Mutating a minibinder against a polymerase nucleotidyl transferase domain-containing protein

The target was a polymerase nucleotidyl transferase domain-containing protein from Cyanophyceae.

Target sequence: MNTAVKNETLSILLADLKAKLIELYGDRLFSLILFGSQARGEATSDSDIDVMAILNDSVDIAKEIYRMSAIRYYFLMHYDELVSILPVSKEEYLSRASSFIRVVGREGIVL

Starting binder sequence: MKMTEEEIEEKAEELRERKEEIAEIIEENGPLDDPMIKLLYLIAIQIVENKEPTEMSLEYLERFLNKLGREVERRL

Everything said here about structures and binding outcomes comes from computational prediction, not from measurement.

1. Leu39Lys, Gln46Leu and Phe64Tyr together ranked far below the starting design, which remained the running best. On binder helix 2, Leu39 had rested against target Ile65 and Leu86, whereas lysine only grazed target Ile61. Leu46 lost the glutamine's contact with target Tyr66, while Tyr64, on helix 3, still met target Leu82. The binder shifted, and its Pro35 and Leu42 lost hydrophobic contacts too. A charge in a nonpolar patch was a plausible cause, though it was not tested alone.

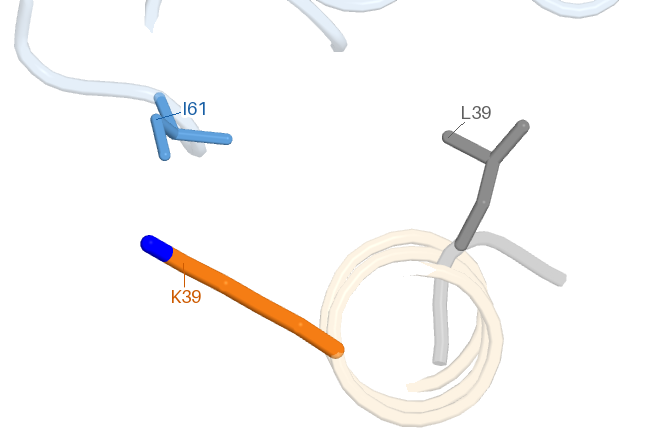
Leu39Lys near target Ile61, with the old binder laid onto the new pose, the old side chain gray, the new one orange and the target residue blue. Dashes in these pictures mark polar contacts in a single prediction; the text goes by what most predictions agree on, which may be fewer bonds.

2. Pro35Met, Leu39Asn and Leu40Ser, all on helix 2, were predicted to impair binding and were dropped. Binder Pro35 had lain against target Leu86 and Phe100, Leu39 against target Ile65 and Leu86, and Leu40 had brushed target Ser84. None of the replacements held a steady contact. The pose moved, and binder Met56 came away from target Tyr73 and Met77, suggesting that this stretch of helix 2 helped position the whole binder.

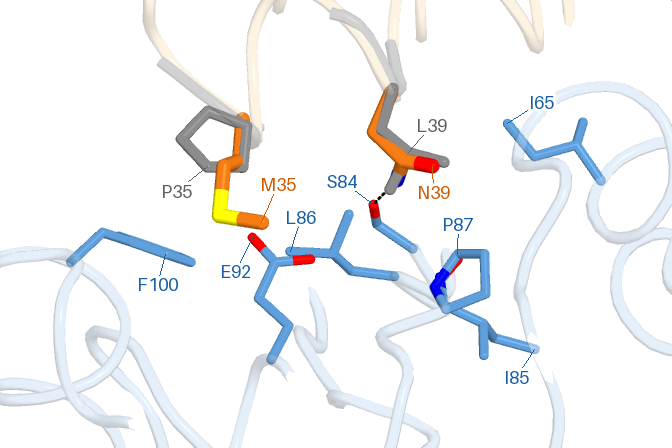
Leu39Asn and Pro35Met, with target residues including Ile65, Leu86 and Phe100.

3. Met56Phe with Glu59Tyr came out ahead in the prediction and became the running best. On helix 3, Phe56 kept the methionine's contacts with target Tyr73 and Met77 and added Leu76. Binder Glu59 had sat close to another negative charge, target Asp80. Tyrosine instead hydrogen-bonded to that aspartate and leaned on target Leu76. Relief of repulsion and fuller coverage of the leucine may both have contributed.

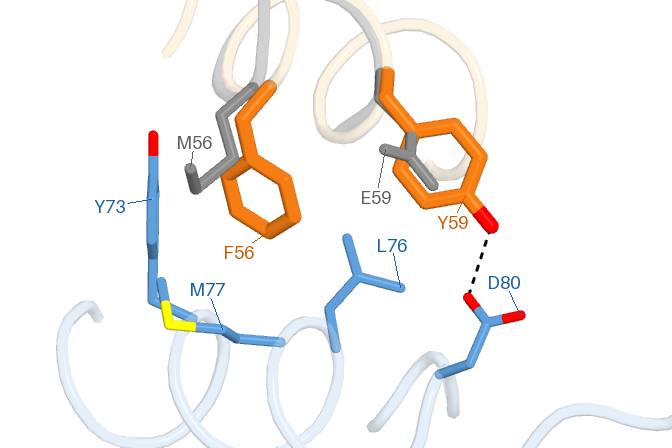
Met56Phe and Glu59Tyr beside target Tyr73, Leu76, Met77 and Asp80.

4. Met36Ser with the reversal Tyr59Glu was predicted to be very damaging, so neither was kept. Met36, on helix 2, had touched target Phe35 and Phe100, but the short, polar serine reached only Phe100. Glu59 gave up target Leu76 and again placed a negative charge beside target Asp80. The reversal probably undid part of the earlier gain, with poorer hydrophobic packing at position 36 adding to the cost.

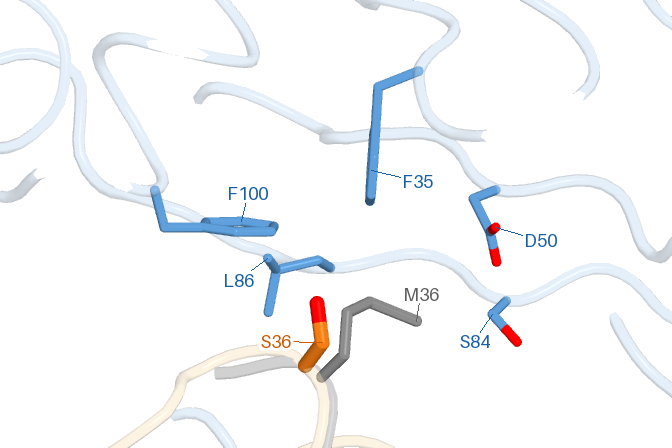
Met36Ser among target Phe35, Asp50, Ser84, Leu86 and Phe100.

5. Lys38Gln and Arg63Gly were predicted to be tolerated, with no real gain, and the running best stood. Lys38, on helix 2, had only skimmed target Ile61, and glutamine made no lasting contact. Arg63, on helix 3, had lain across target Leu76 and Leu82 and formed a salt bridge with Asp80, of which glycine retained just a faint touch on Leu82. The contacts did not explain why so large a loss cost so little.

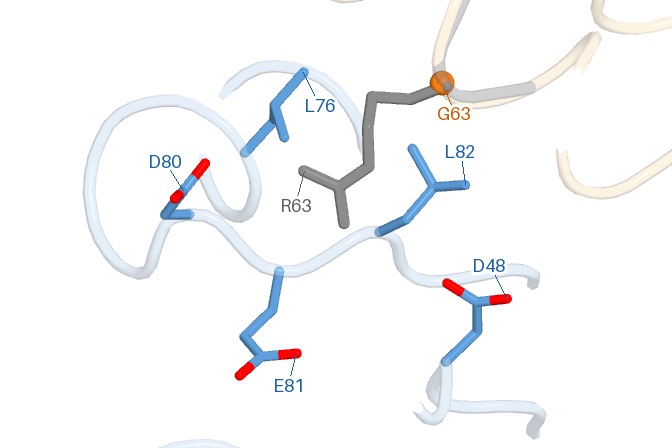
Arg63Gly with target Asp48, Leu76, Asp80, Glu81 and Leu82.

6. Glu9Lys, Phe64Val and Glu71Tyr were predicted to improve binding, and all three were carried forward. Position 9, on helix 1, had no steady target contact before or after. On helix 3, Val64 kept the phenylalanine's contact with target Leu82 but not Arg72, and Tyr71 hydrogen-bonded to target Asp50, where glutamate had held no stable contact. Binder Met36 also gained target Asp50 and Leu86. Replacing an acid with a hydrogen-bond donor plausibly suited this acidic loop, but no single mutation could be credited.

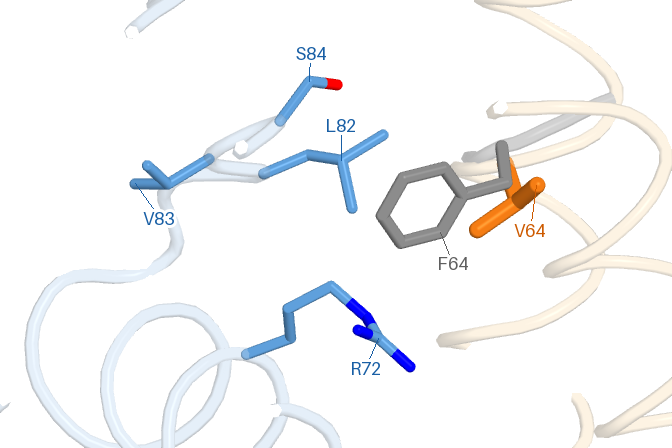
Phe64Val alongside target Arg72, Leu82, Val83 and Ser84.

7. The variant with Lys38Met and Val64Ser ranked about level with the running best and was not adopted. Met38 lost the lysine's glancing contact with target Ile61, and Ser64 only brushed target Leu82, against which valine had packed. Neither position seemed to bear much of the interface.

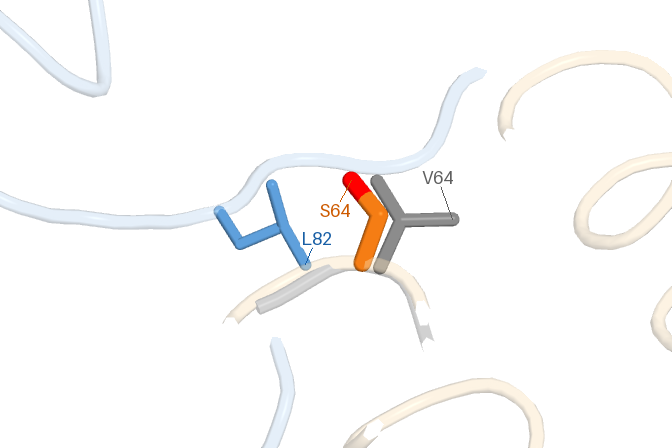
Val64Ser next to target Leu82.

8. Leu39Lys paired with Arg70His came out far behind in the prediction and was discarded. Lys39 kept the leucine's contacts with target Ile65 and Leu86, added Ser84 and Ile85, and hydrogen-bonded to Ser84. On helix 3, His70 lost the arginine's salt bridge to target Asp48. That loss may have mattered, but so may the cost of drawing a charged amine out of water into largely nonpolar surroundings, which extra contacts need not repay.

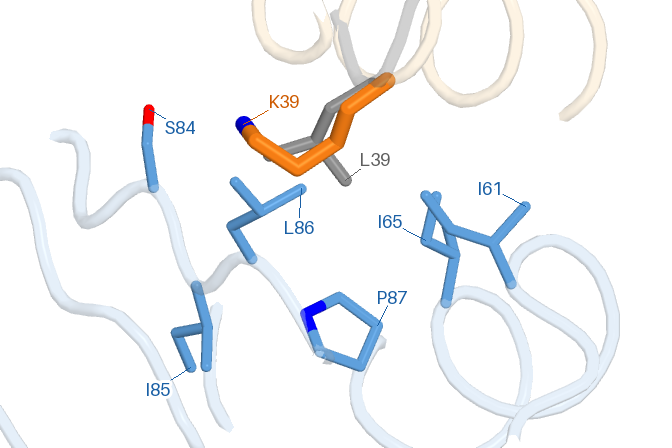
Leu39Lys amid target Ile61, Ile65, Ser84, Ile85, Leu86 and Pro87.

9. Tyr59Phe and Tyr60Gln left predicted binding about the same, and both tyrosines stayed. Lacking the hydroxyl, Phe59 lost the hydrogen bond to target Asp80 and barely reached Leu76. Its helix 3 neighbor Gln60 kept the tyrosine's contacts with target Tyr73 and Leu76, but lost Leu82 and the hydrogen bond to Arg72. Both bonds thus looked dispensable, and avoiding an acid at position 59 may have mattered more than bonding to target Asp80.

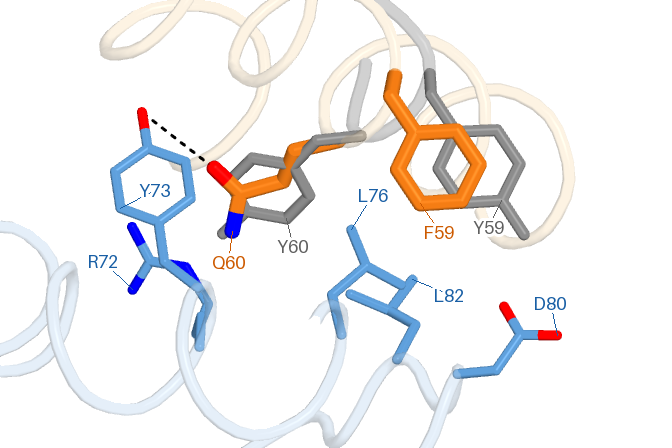
Tyr60Gln and Tyr59Phe facing target Arg72, Tyr73, Leu76, Asp80 and Leu82.

10. Met36Phe and Leu39Pro were predicted to impair binding severely and were rejected. Phe36 retained target Phe35 and Asp50 and added Ser84, but lost Leu86 and Phe100. Pro39 kept target Ile65 but also lost Leu86. A rigid ring may have fitted less well than flexible methionine, and proline, which cannot donate a backbone hydrogen bond, may have strained helix 2.

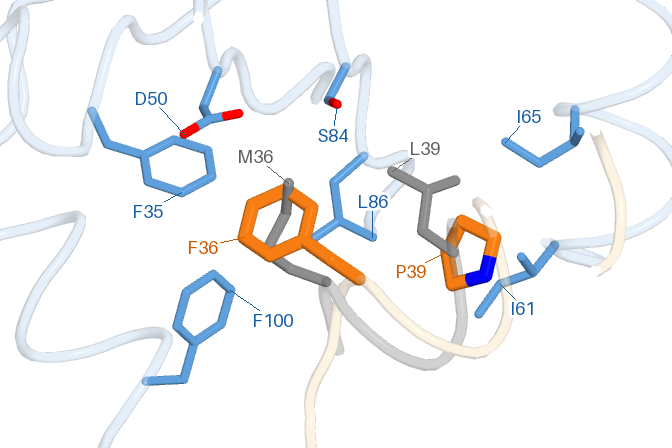
Met36Phe and Leu39Pro, with target residues including Phe35, Ile65, Leu86 and Phe100.

11. With Tyr59Trp and Arg63Asp, the binder ranked lower, leaving the running best unchanged. Trp59 still covered target Leu76 but made no hydrogen bond to Asp80. Asp63 lost the salt bridge to that same aspartate and only grazed target Leu76 and Leu82. Since Phe59 and Gly63 had been tolerated without those bonds, the likelier causes were the new negative charge near target Asp80 or the bulk of tryptophan.

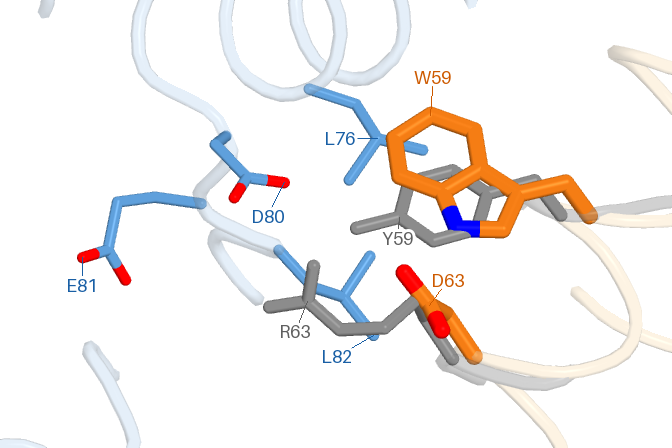
Arg63Asp and Tyr59Trp near target Leu76, Asp80, Glu81 and Leu82.

12. Gln46Glu and Val72Ile made little difference to the ranking and were not retained. Binder Gln46 had touched target Tyr66 and hydrogen-bonded to Arg72. Glutamate kept Tyr66, formed a salt bridge with that arginine, and added target Ile65 and a hydrogen bond to Ser69. Binder position 72, on helix 3, stayed out of contact. The richer contacts brought no predicted benefit, perhaps because a carboxylate gives up favorable interactions with water to make them.

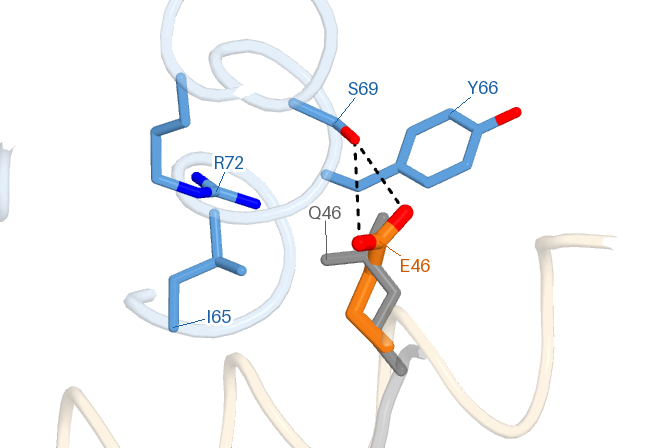
Gln46Glu with target Ile65, Tyr66, Ser69 and Arg72.

13. Ile47Asp and Tyr60His were predicted to be advantageous and entered the running best. On helix 2, Asp47 lightly touched target Tyr73, where isoleucine had made no steady contact. His60 kept target Tyr73 and Leu76 but gave up Leu82 and the hydrogen bond to Arg72. Binder Ser57 now met target Tyr73 and binder Arg63 bonded to the backbone of target Asp80, while binder Gln46 lost its bond to target Arg72. The smaller ring may have let helix 3 settle better, though Gln60, also smaller, had brought no gain in its own variant.

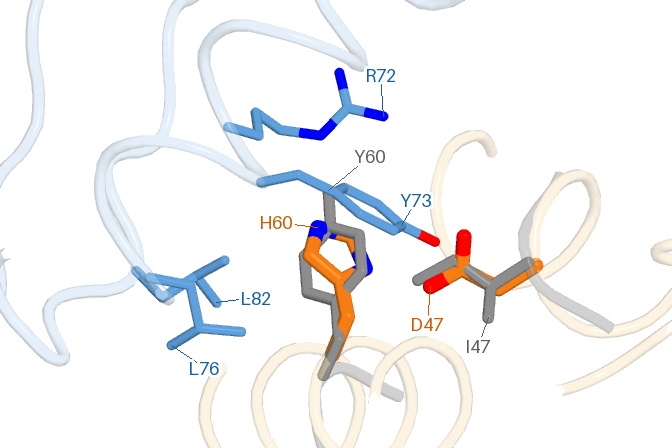
Tyr60His and Ile47Asp beside target Arg72, Tyr73, Leu76 and Leu82.

14. Pro35Phe combined with His60Ala ranked far lower and was set aside. Binder Pro35 had fitted against target Leu86 and Phe100, and His60 against target Tyr73 and Leu76. The variant could not be placed reliably on the target, so there were no new contacts to interpret. Crowding at binder position 35 and lost packing at position 60 were both possible.

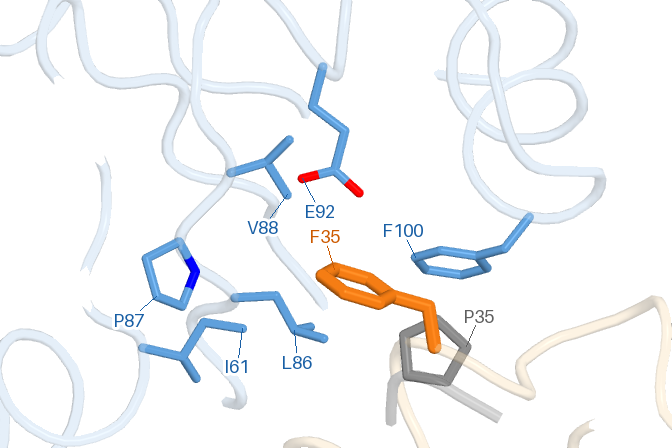
Pro35Phe, with target residues including Ile61, Leu86, Pro87 and Phe100.

15. Gln46Asp, Phe56Asp and Tyr71Arg came out roughly even in the prediction, and none was carried forward. Gln46 had touched target Ile65 and bonded to the backbone of Ala62; aspartate met target Ile65 and Tyr66 and paired with Arg72. Asp56 kept target Met77 but lost Tyr73 and Leu76. Arg71 exchanged the tyrosine's hydrogen bonds to target Asp48 and Asp50 for a salt bridge with Asp50. The new charge pairs, along with contacts from binder Asp47 and Lys51 to target Tyr73, may have offset the lost packing.

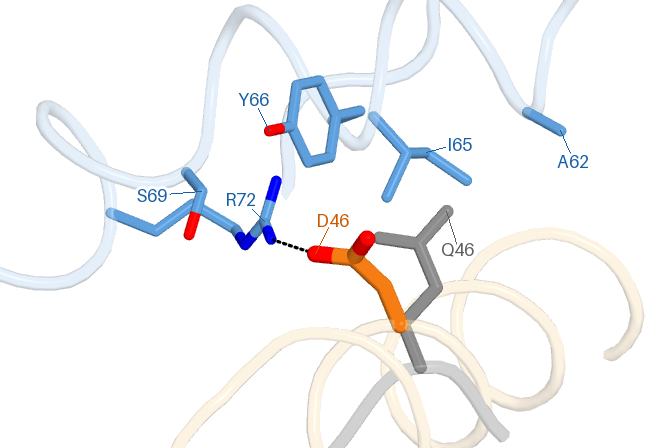
Gln46Asp among target Ala62, Ile65, Tyr66, Ser69 and Arg72.

16. Arg70Lys and Tyr71Phe were predicted to be tolerated but no better, so the running best held. Lys70 lost the salt bridge to target Asp48, as did binder Arg74. Phe71 could not hydrogen-bond to target Asp48 or Asp50 and only skimmed the latter. These polar links therefore seemed to add little, which pointed to Leu39Lys rather than Arg70His as the main problem in variant 8.

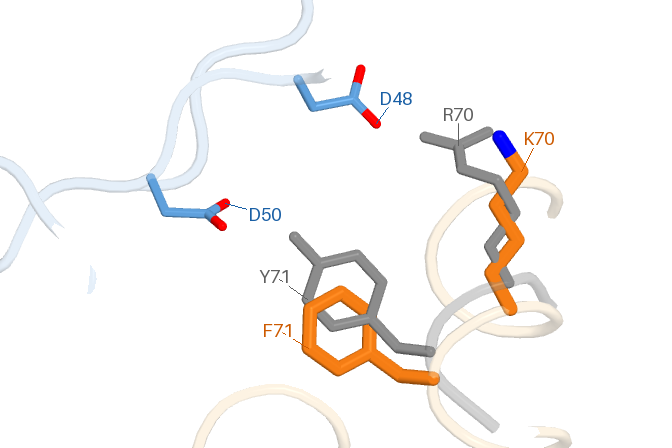
Tyr71Phe and Arg70Lys opposite target Asp48 and Asp50.

The best design overall was variant 13, which ranked far above the start and had a confidently predicted interface. It carried Glu9Lys, Ile47Asp, Met56Phe, Glu59Tyr, Tyr60His, Phe64Val and Glu71Tyr.

Final binder sequence: MKMTEEEIKEKAEELRERKEEIAEIIEENGPLDDPMIKLLYLIAIQDVENKEPTEFSLYHLERVLNKLGRYVERRL

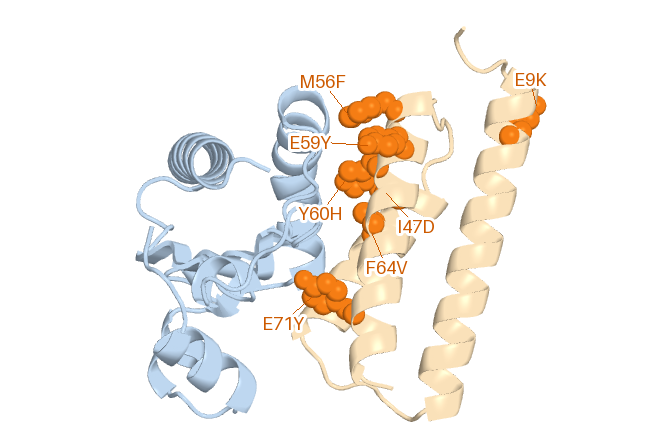
The whole final complex, with the target pale blue, the binder pale orange and the side chains that differ from the start as orange spheres.

Above all, the predictions favored a nonpolar face on binder helix 2, with Pro35, Met36 and Leu39 covering target Phe35, Ile65, Leu86 and Phe100, flanked by binder Leu42 and Ile43. Every variant that changed position 35, 36 or 39 ranked lower, although each carried other mutations too. The preferred set appeared to be a compact residue at 35, a flexible hydrophobic one at 36 and leucine at 39. The choices to avoid were larger residues at 35, serine or phenylalanine at 36, and lysine, asparagine or proline at 39.

On helix 3, the predictions favored rings at 56, 59 and 60 over target Tyr73, Leu76 and Met77. Phenylalanine, tyrosine and histidine respectively were the best combination found, though this patch also tolerated Asp56 or Gln60 alongside other mutations. Acids at binder positions 59 and 63, near target Asp80, were best avoided, and position 64 did not need a large side chain. Neutral or basic residues at 70 and 71 suited target Asp48 and Asp50, but individual salt bridges and hydrogen bonds there, or from position 46, appeared to matter far less to predicted binding than the hydrophobic face of helix 2.